Researcher: A helical glutamate, gripped by both chains of an antibody Fv, marks this site on a DUF4351 domain-containing protein from Desulfurococcaceae.

The target is: MRKLLTEYRLYFDKNGVLNSEGRKLLEEMLRFLIYEHPEYKPLASKTRKEPTLSNVIKLAEVFMSLEEVEELLSQNF

The starting Fv is: VH: EVQLLQSGAELVRPGALVKLSCKASGFTSNIKIMHWVKQRPEQGLEWFGWIIPVNGFAIYDPKFQGKASITADTSSNTAYLQLSSLTSEDTAVYYCAGTDNNFIGMEYWGQGTSVTVSS VL: DVLMTQTPLSLPVSLGDQASISCRSSQSLLHPDGINYLEWYLQKPGQSPKLLIYKASNRFSGVPDRFSGSGSGTDFTLKISRVEAEDLGVYYCFQRLQYPSTFGGGTKLEIK

Here is the predicted structure of the unmutated complex.
């Protein structure tokens, strides 16, 4: 999750939607999450179907604080 | 210190479009997140959304999705809130608020812009 | 969405009184990192809101020590030890635990 947010220029398009590389990284994280925590299947399914910034942030809230999400997304290269 | 100066009051008709501005001055490079907050007459505060000016990424409370567009122009240190298809429900004061690199909250507030939608 | 409920809606006081304002959230604001992501804001009459308290209990820079925040999980309290005229206005709690972030309905601190 942290890599996706810190390297957002590599993983998101200009509209804030995950590109193909971002979707690959998302899928790796979702497999781990669902295996450990199957209660997150609905959230995982929604994020996979609509890989928008807001849905990625809702998923990120499982792993980290919203403050940390904000910090990671606001970093410059 | 950061100062946020918002554009002047708007009196508009239903169905119109309005674009509000929020210009940062002072240590503006420290503003990492610009929030927008709505306050209808004699009502409480509603968090509307935010933007990260450096990359233009914006998020919205789902209640306002499709109503609003939040943008930023880093060359002028200005954030914008565009409201479309205006109705009486959009009559409010709109505040911008900034979070700096300490990420502790909405530390800097503009003076607010009054939008009145009247038929 | 996290619903934020403030009580009372209006709190009449005399200057010098202690005031206590309650905020209850529909789900816990305590993150696994041990932090409660709850803020308090004051909006004085005719002014923009101002940050008072962050992370439930930390006073923002320049906020007088007569203001104190406490609580954890779903129940939070803002206390003012001796109310002054400059403290009058509407107090809002605000959660930053999860998107979308949400305000409470407000508590108006006013003179009896």
């Amino acid at each position: 999750m942290r890599k996706l947010l810190t390297e957002y220029r590599l993983y998101f398009d200009k509209n804030g939607v995950l590109n193909s590389e971002g979707r690959k990284l998302l899928e790796e994280m979702l497999r781990f999450l669902i295996y450990e925590h199957p209660e997150y299947k609905p959230l995982a399914s929604k994020t996979r179907k609509e890989p928008t910034l807001s849905n990625v942030i809702k998923l990120a809230e499982v792993f980290m604080s919203l403050e940390e999400v904000e910090e990671l997304l606001s970093q410059n290269f | 210190e950061v100062q946020l100066l918002q554009s002047g009051a708007e009196l508009v008709r239903p169905g119109a479009l309005v674009k509000l501005s929020c210009k940062a001055s002072g240590f503006t490079s420290n503003i990492k997140i610009m929030h927008w907050v709505k306050q209808r007459p004699e009502q409480g505060l509603e968090w509307f959304g935010w933007i990260i000016p450096v990359n233009g990424f914006a998020i919205y409370d789902p209640k306002f999705q499709g109503k609003a567009s939040i943008t930023a122009d880093t060359s002028s240190n200005t954030a914008y809130l565009q409201l479309s298809s205006l109705t009486s429900e959009d009559t409010a004061v709109y505040y911008c608020a900034g979070t700096d690199n300490n990420f502790i909250g909405m530390e800097y507030w503009g003076q607010g812009t009054s939008v009145t939608v009247s038929s | 969405d996290v619903l934020m409920t403030q009580t009372p809606l209006s709190l009449p006081v005399s200057l010098g009184d202690q005031a206590s304002i309650s905020c209850r959230s529909s789900q816990s604001l305590l993150h696994p990192d041990g932090i409660n992501y709850l803020e308090w804001y004051l909006q004085k009459p005719g002014q923009s809101p101002k940050l008072l308290i962050y992370k439930a209990s930390n006073r923002f820079s320049g906020v007088p020590d007569r203001f104190s925040g406490s609580g954890s999980g779903t129940d939070f309290t803002l206390k003012i030890s001796r109310v002054e005229a400059e403290d009058l206005g509407v107090y809002y709690c605000f959660q930053r635990l999860q998107y979308p972030s949400t305000f409470g309905g407000g508590t108006k601190l006013e003179i009896k």

Modeller: That is Glu70, which meets heavy Ile33, heavy Trp50 and light Arg96. Every structure and binding effect here is computed, not measured. Antibody residues are labelled heavy or light and numbered sequentially along each chain; all others are the target's.

Researcher: What happens with heavy phenylalanine 57 to isoleucine plus light histidine 31 to glutamine?

Modeller: Predicted affinity increases, making this the best design so far. Heavy Ile57 keeps Tyr8 but trades Phe12, Leu53 and Leu73 for Asn76, whose backbone gains a hydrogen bond from heavy Asn55. Light Gln31 loses histidine's bond to the Ser65 backbone. The heavy loop may settle better without the ring, but neither substitution is isolated.

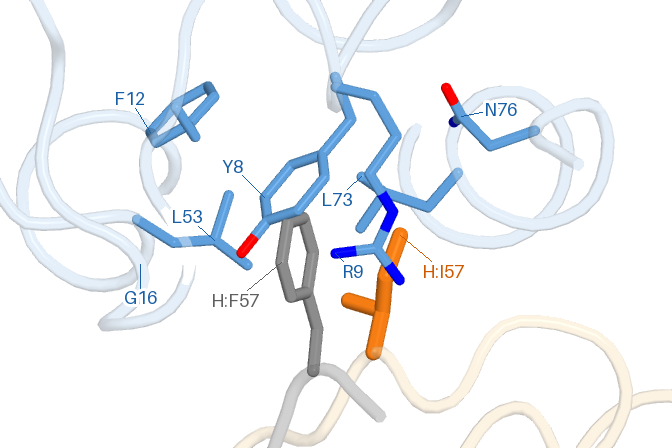
Heavy phenylalanine 57 (old, gray) to isoleucine (new, orange), with target Tyr8, Leu53 and Asn76 in blue. Dashes in these pictures mark polar contacts in a single prediction; the text follows the consensus of the predictions, so the two can differ.

Researcher: Building on that, heavy isoleucine 52 to threonine with heavy isoleucine 57 to leucine?

Modeller: The pair is predicted to be tolerated, without gain, and is not kept. The smaller heavy Thr52 holds Ser74 but releases Leu73, while heavy Leu57 picks up Leu73 and Leu53 and leaves Asn76. These changes may cancel.

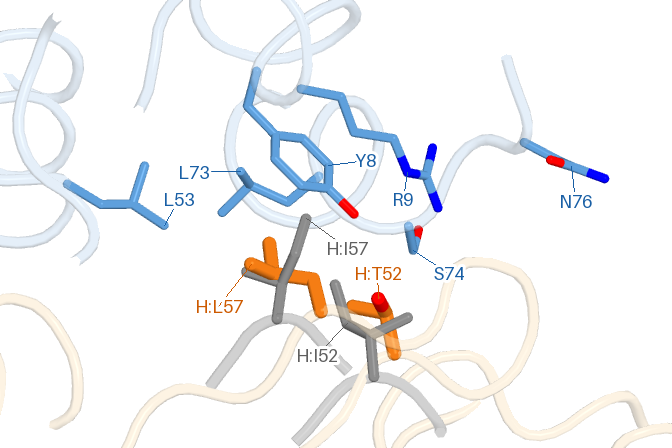
Heavy isoleucine 52 to threonine and isoleucine 57 to leucine, near target Leu73 and Ser74.

Researcher: Heavy asparagine 55 to phenylalanine, with light glutamine 98 to valine?

Modeller: The calculation strongly disfavors this variant and finds no reliable placement for it. Heavy Asn55 hydrogen-bonds to the backbone of Leu73 and Asn76, which a phenyl ring cannot do. Light Gln98 only grazes the target, so the heavy substitution seems the likelier cause.

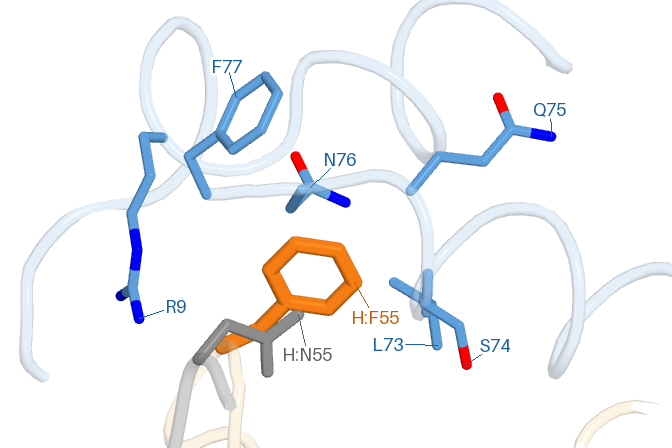
Heavy asparagine 55 to phenylalanine, laid onto the earlier pose beside target Leu73 and Asn76.

Researcher: What about heavy isoleucine 59 to leucine?

Modeller: It is predicted to be advantageous and is carried forward. The side chain stays against target Ile57 and moves from Leu53 to Ser54. Elsewhere, light Arg96 gains a salt bridge to Glu67, and light Leu97 meets Ser65. Branching farther from the backbone may let both chains sit better.

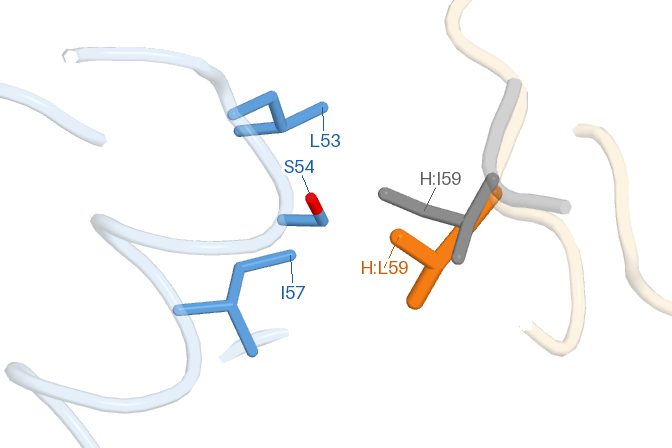
Heavy isoleucine 59 to leucine, with target Leu53, Ser54 and Ile57.

Researcher: Heavy isoleucine 57 to methionine, together with light serine 101 to leucine?

Modeller: Predicted affinity decreases. The longer heavy Met57 adds Leu53 and Leu73, while light 101 still only brushes Leu66. Heavy Trp50 loses its packing and hydrogen bond with Glu70, which may outweigh the added hydrophobic contact.

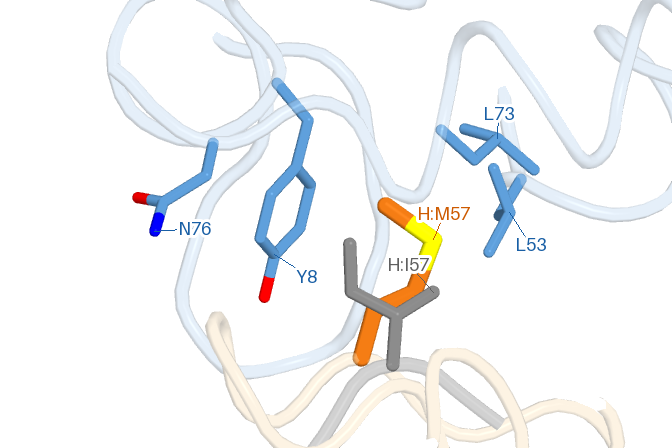
Heavy isoleucine 57 to methionine, with target Tyr8, Leu53 and Leu73.

Researcher: How does light tyrosine 99 to valine fare?

Modeller: It is predicted to be harmful. The tyrosine lies across target Ser54, Ile57, Lys58 and Leu66, with its backbone bonded to Glu61. Valine loses that bond and only skims the surface, apparently too short to cover it.

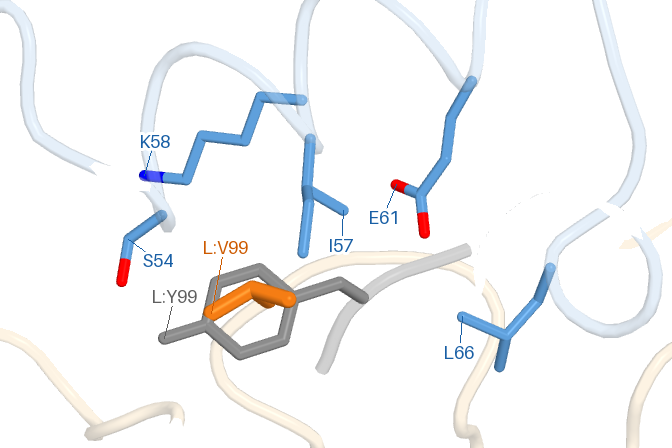
Light tyrosine 99 to valine, with target Ser54, Lys58 and Glu61.

Researcher: And light lysine 55 to arginine with light tyrosine 99 to isoleucine?

Modeller: The calculation disfavors them. Light Arg55 preserves the Glu67 salt bridge. Light Ile99 keeps the Glu61 bond and Leu66 but leaves the rest of tyrosine's patch, suggesting that the backbone bond cannot make up for the missing ring.

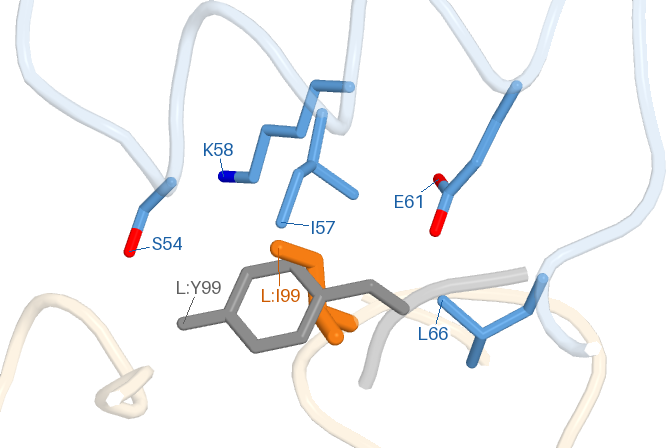
Light tyrosine 99 to isoleucine, with target Glu61 and Leu66.

Researcher: Heavy isoleucine 52 to tyrosine plus heavy leucine 59 to tyrosine?

Modeller: Together they are predicted to be harmless but no better, so the best design so far stands. Heavy Tyr52 keeps Leu73 and Ser74 and adds packing and a hydrogen bond to the Glu70 backbone. That may offset heavy Trp50 losing Glu70 and heavy Tyr59 losing target Ile57.

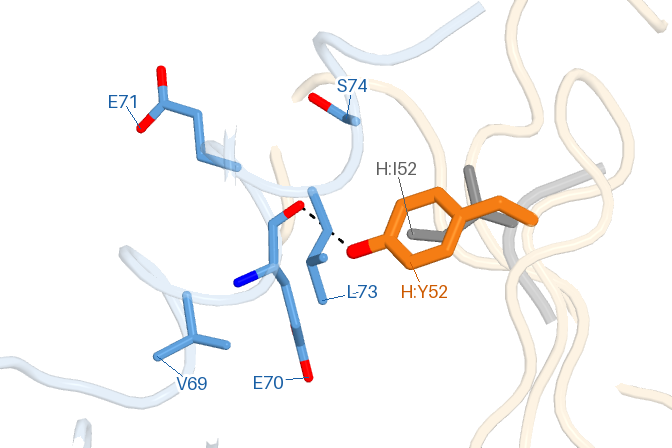
Heavy isoleucine 52 to tyrosine, with target Glu70, Leu73 and Ser74.

Researcher: What of heavy isoleucine 57 to methionine with light tyrosine 99 to lysine?

Modeller: Predicted affinity decreases, and the pose shifts. Heavy Met57 adds Leu53, but light Lys99 retains only Ser54. A flexible, charged chain probably replaces a broad ring poorly, especially near the target's own Lys58.

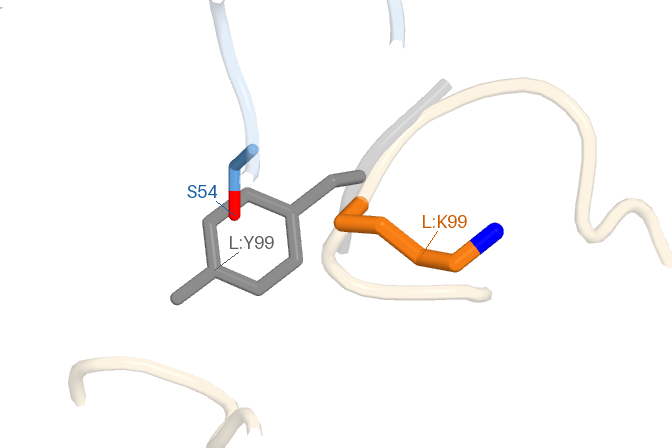
Light tyrosine 99 to lysine near target Ser54, with the old binder laid onto the new pose.

Researcher: Heavy isoleucine 57 to histidine, alongside light leucine 97 to isoleucine?

Modeller: This is predicted to be very damaging. Light Ile97 loses leucine's Ser65 packing and its backbone-to-backbone bond with Leu66. Heavy His57 adds Leu53, while heavy Asn55 loses its bonds to Arg9 and Asn76. Either disturbed loop could be responsible.

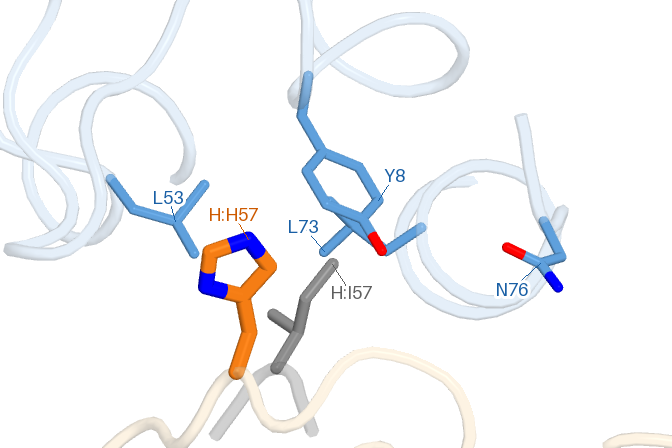
Heavy isoleucine 57 to histidine, with target Tyr8, Leu53 and Asn76.

Researcher: Light proline 32 to valine?

Modeller: It is disfavored by the calculation. Proline makes no lasting target contact, and valine scarcely reaches Phe63, yet light Arg96 loses its Glu67 salt bridge. Proline's rigidity may help shape the light-chain surface indirectly.

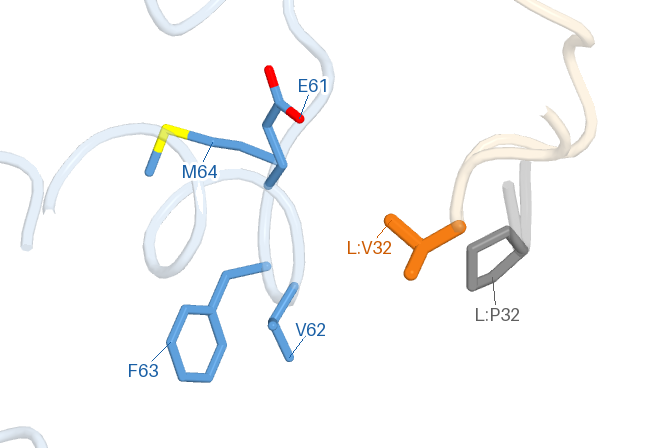
Light proline 32 to valine near target Phe63, with the old binder laid onto the new pose.

Researcher: What does heavy isoleucine 57 to leucine do alone?

Modeller: Predicted affinity decreases. Leucine keeps Tyr8 and adds Leu53, but heavy Asn55 exchanges Arg9 and Asn76 for Tyr8. Isoleucine's value may lie partly in how it positions that neighbor.

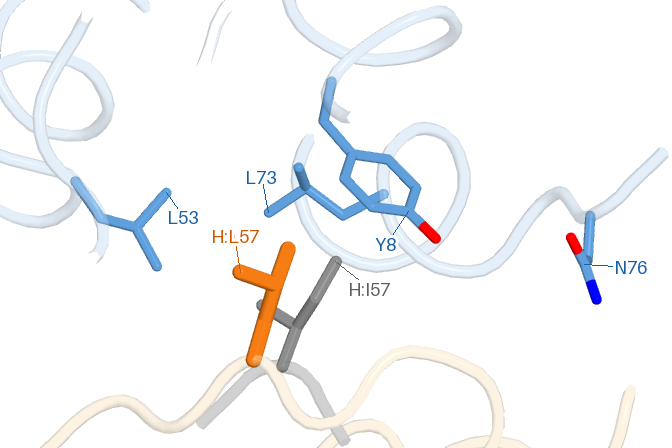
Heavy isoleucine 57 to leucine, with target Tyr8, Leu53 and Asn76.

Researcher: Heavy isoleucine 52 to histidine and light leucine 97 to tyrosine?

Modeller: They are predicted to be very harmful. The more polar heavy His52 loses Leu73, and heavy Asn55 loses its Asn76 bond, while light Tyr97 keeps leucine's contacts. These modest changes do not fully explain so large a drop.

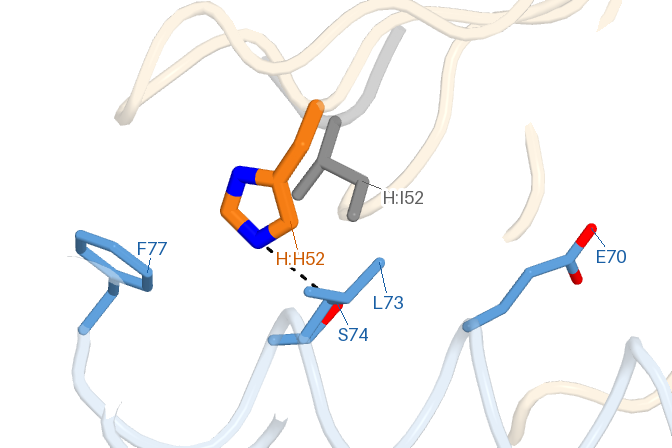
Heavy isoleucine 52 to histidine, with target Leu73 and Ser74.

Researcher: How about heavy alanine 58 to threonine with heavy phenylalanine 103 to glutamine?

Modeller: The calculation favors this variant, which becomes the best design so far. Heavy 58 hardly meets Leu53 either way. Heavy Gln103 gives up the ring's packing against Glu67, Glu70 and Glu71, while heavy Lys32 gains a salt bridge to Glu71 and heavy Ile57 adds Leu73 and Asn76. Removing a hydrophobic ring may open this acidic patch to polar partners, though the threonine could also contribute.

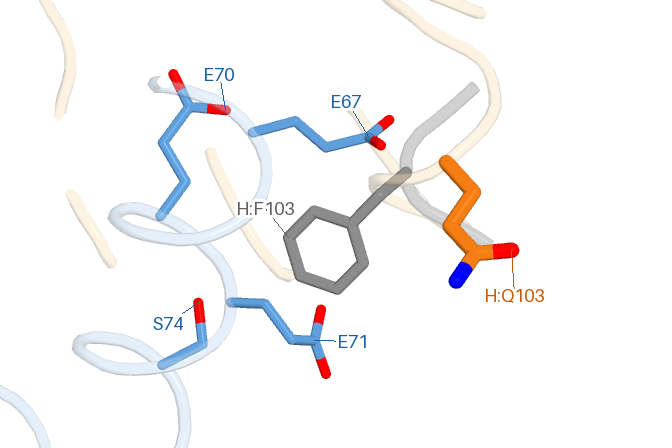
Heavy phenylalanine 103 to glutamine, with target Glu67, Glu70 and Glu71.

Researcher: From there, light tyrosine 99 to glycine?

Modeller: Predicted affinity decreases sharply. The ring's packing and the backbone bond to Glu61 disappear, and heavy Asn102 loses its bond to Glu70. Glycine leaves the patch uncovered and probably loosens the loop.

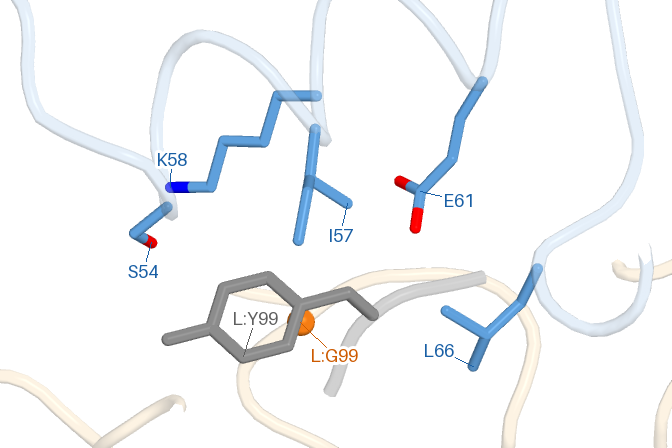
Light tyrosine 99 to glycine, with target Ile57, Lys58 and Glu61.

Researcher: Heavy isoleucine 57 to leucine with heavy leucine 59 to isoleucine?

Modeller: The swap is predicted to be highly damaging. Heavy Leu57 loses Asn76, heavy Ile59 trades target Ser54 and Ile57 for Leu53, and heavy Trp50 lets go of Glu70. Composition is unchanged, so branching appears to matter, as the single substitutions also suggest.

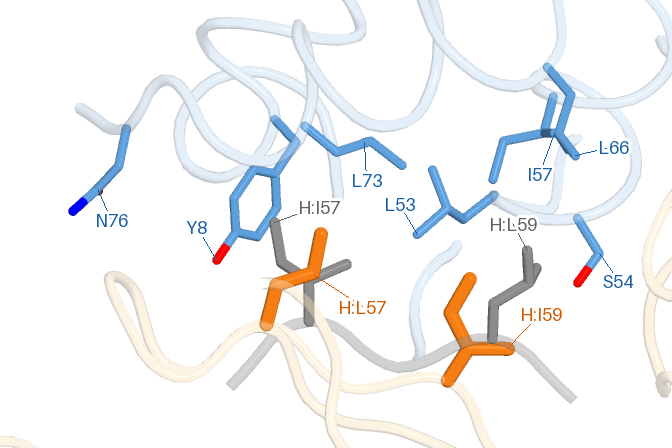
Heavy isoleucine 57 to leucine and leucine 59 to isoleucine, near target Tyr8, Leu53 and Ser54.

Researcher: And light tyrosine 37 to leucine with light arginine 96 to tyrosine?

Modeller: That pair is strongly disfavored by the calculation. Light Leu37 keeps Glu67 but loses Ser65. Light Tyr96 hydrogen-bonds to Glu70, but arginine's salt bridges to Glu67 and Glu70 vanish, as does light Lys55's to Glu67. Lost charge pairing is a plausible cause.

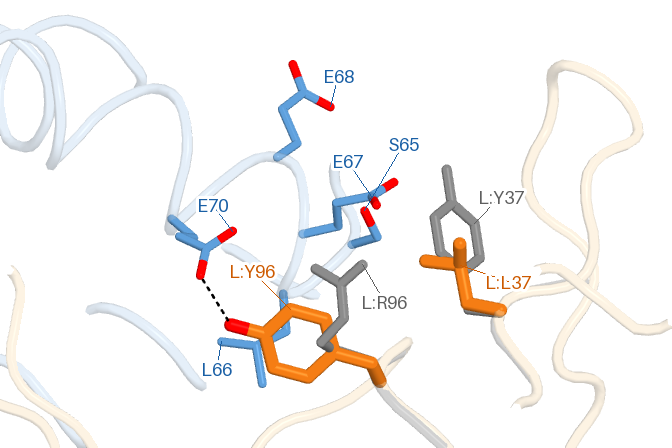
Light tyrosine 37 to leucine and arginine 96 to tyrosine, near target Ser65, Glu67 and Glu70.

Researcher: Which design comes out best overall?

Modeller: The one combining heavy Ile57, Thr58, Leu59 and Gln103 with light Gln31. The calculation favors it far above the start and models its interface confidently.

Its sequence is: VH: EVQLLQSGAELVRPGALVKLSCKASGFTSNIKIMHWVKQRPEQGLEWFGWIIPVNGITLYDPKFQGKASITADTSSNTAYLQLSSLTSEDTAVYYCAGTDNNQIGMEYWGQGTSVTVSS VL: DVLMTQTPLSLPVSLGDQASISCRSSQSLLQPDGINYLEWYLQKPGQSPKLLIYKASNRFSGVPDRFSGSGSGTDFTLKISRVEAEDLGVYYCFQRLQYPSTFGGGTKLEIK

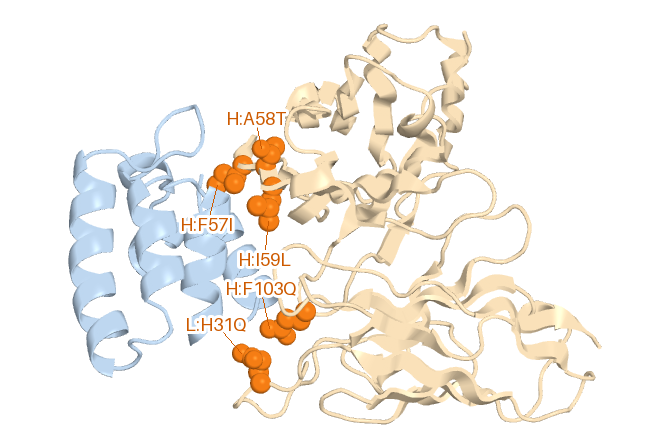
The final complex, target pale blue and binder pale orange, with substituted side chains as orange spheres.

Researcher: So what does this target want from a binder?

Modeller: The predictions favor charged and polar partners for Glu67, Glu70 and Glu71: salt bridges from light Lys55, light Arg96 and heavy Lys32, and hydrogen bonds from heavy Trp50 and Asn102. They favor a broad tyrosine ring at light 99 and precisely shaped aliphatic side chains, with heavy Ile57 against Tyr8 and Leu73 and heavy Leu59 against target Ser54 and Ile57. Heavy Ile52 also covers Leu73, while heavy Asn55 and light Leu97 anchor the target's backbone.

They argue against small, aliphatic or charged replacements at light 99, disturbing those backbone anchors, removing positive charge near the glutamates, or assuming light Pro32 is dispensable. Extra hydrophobic contact, particularly with Leu53, does not by itself improve predicted affinity.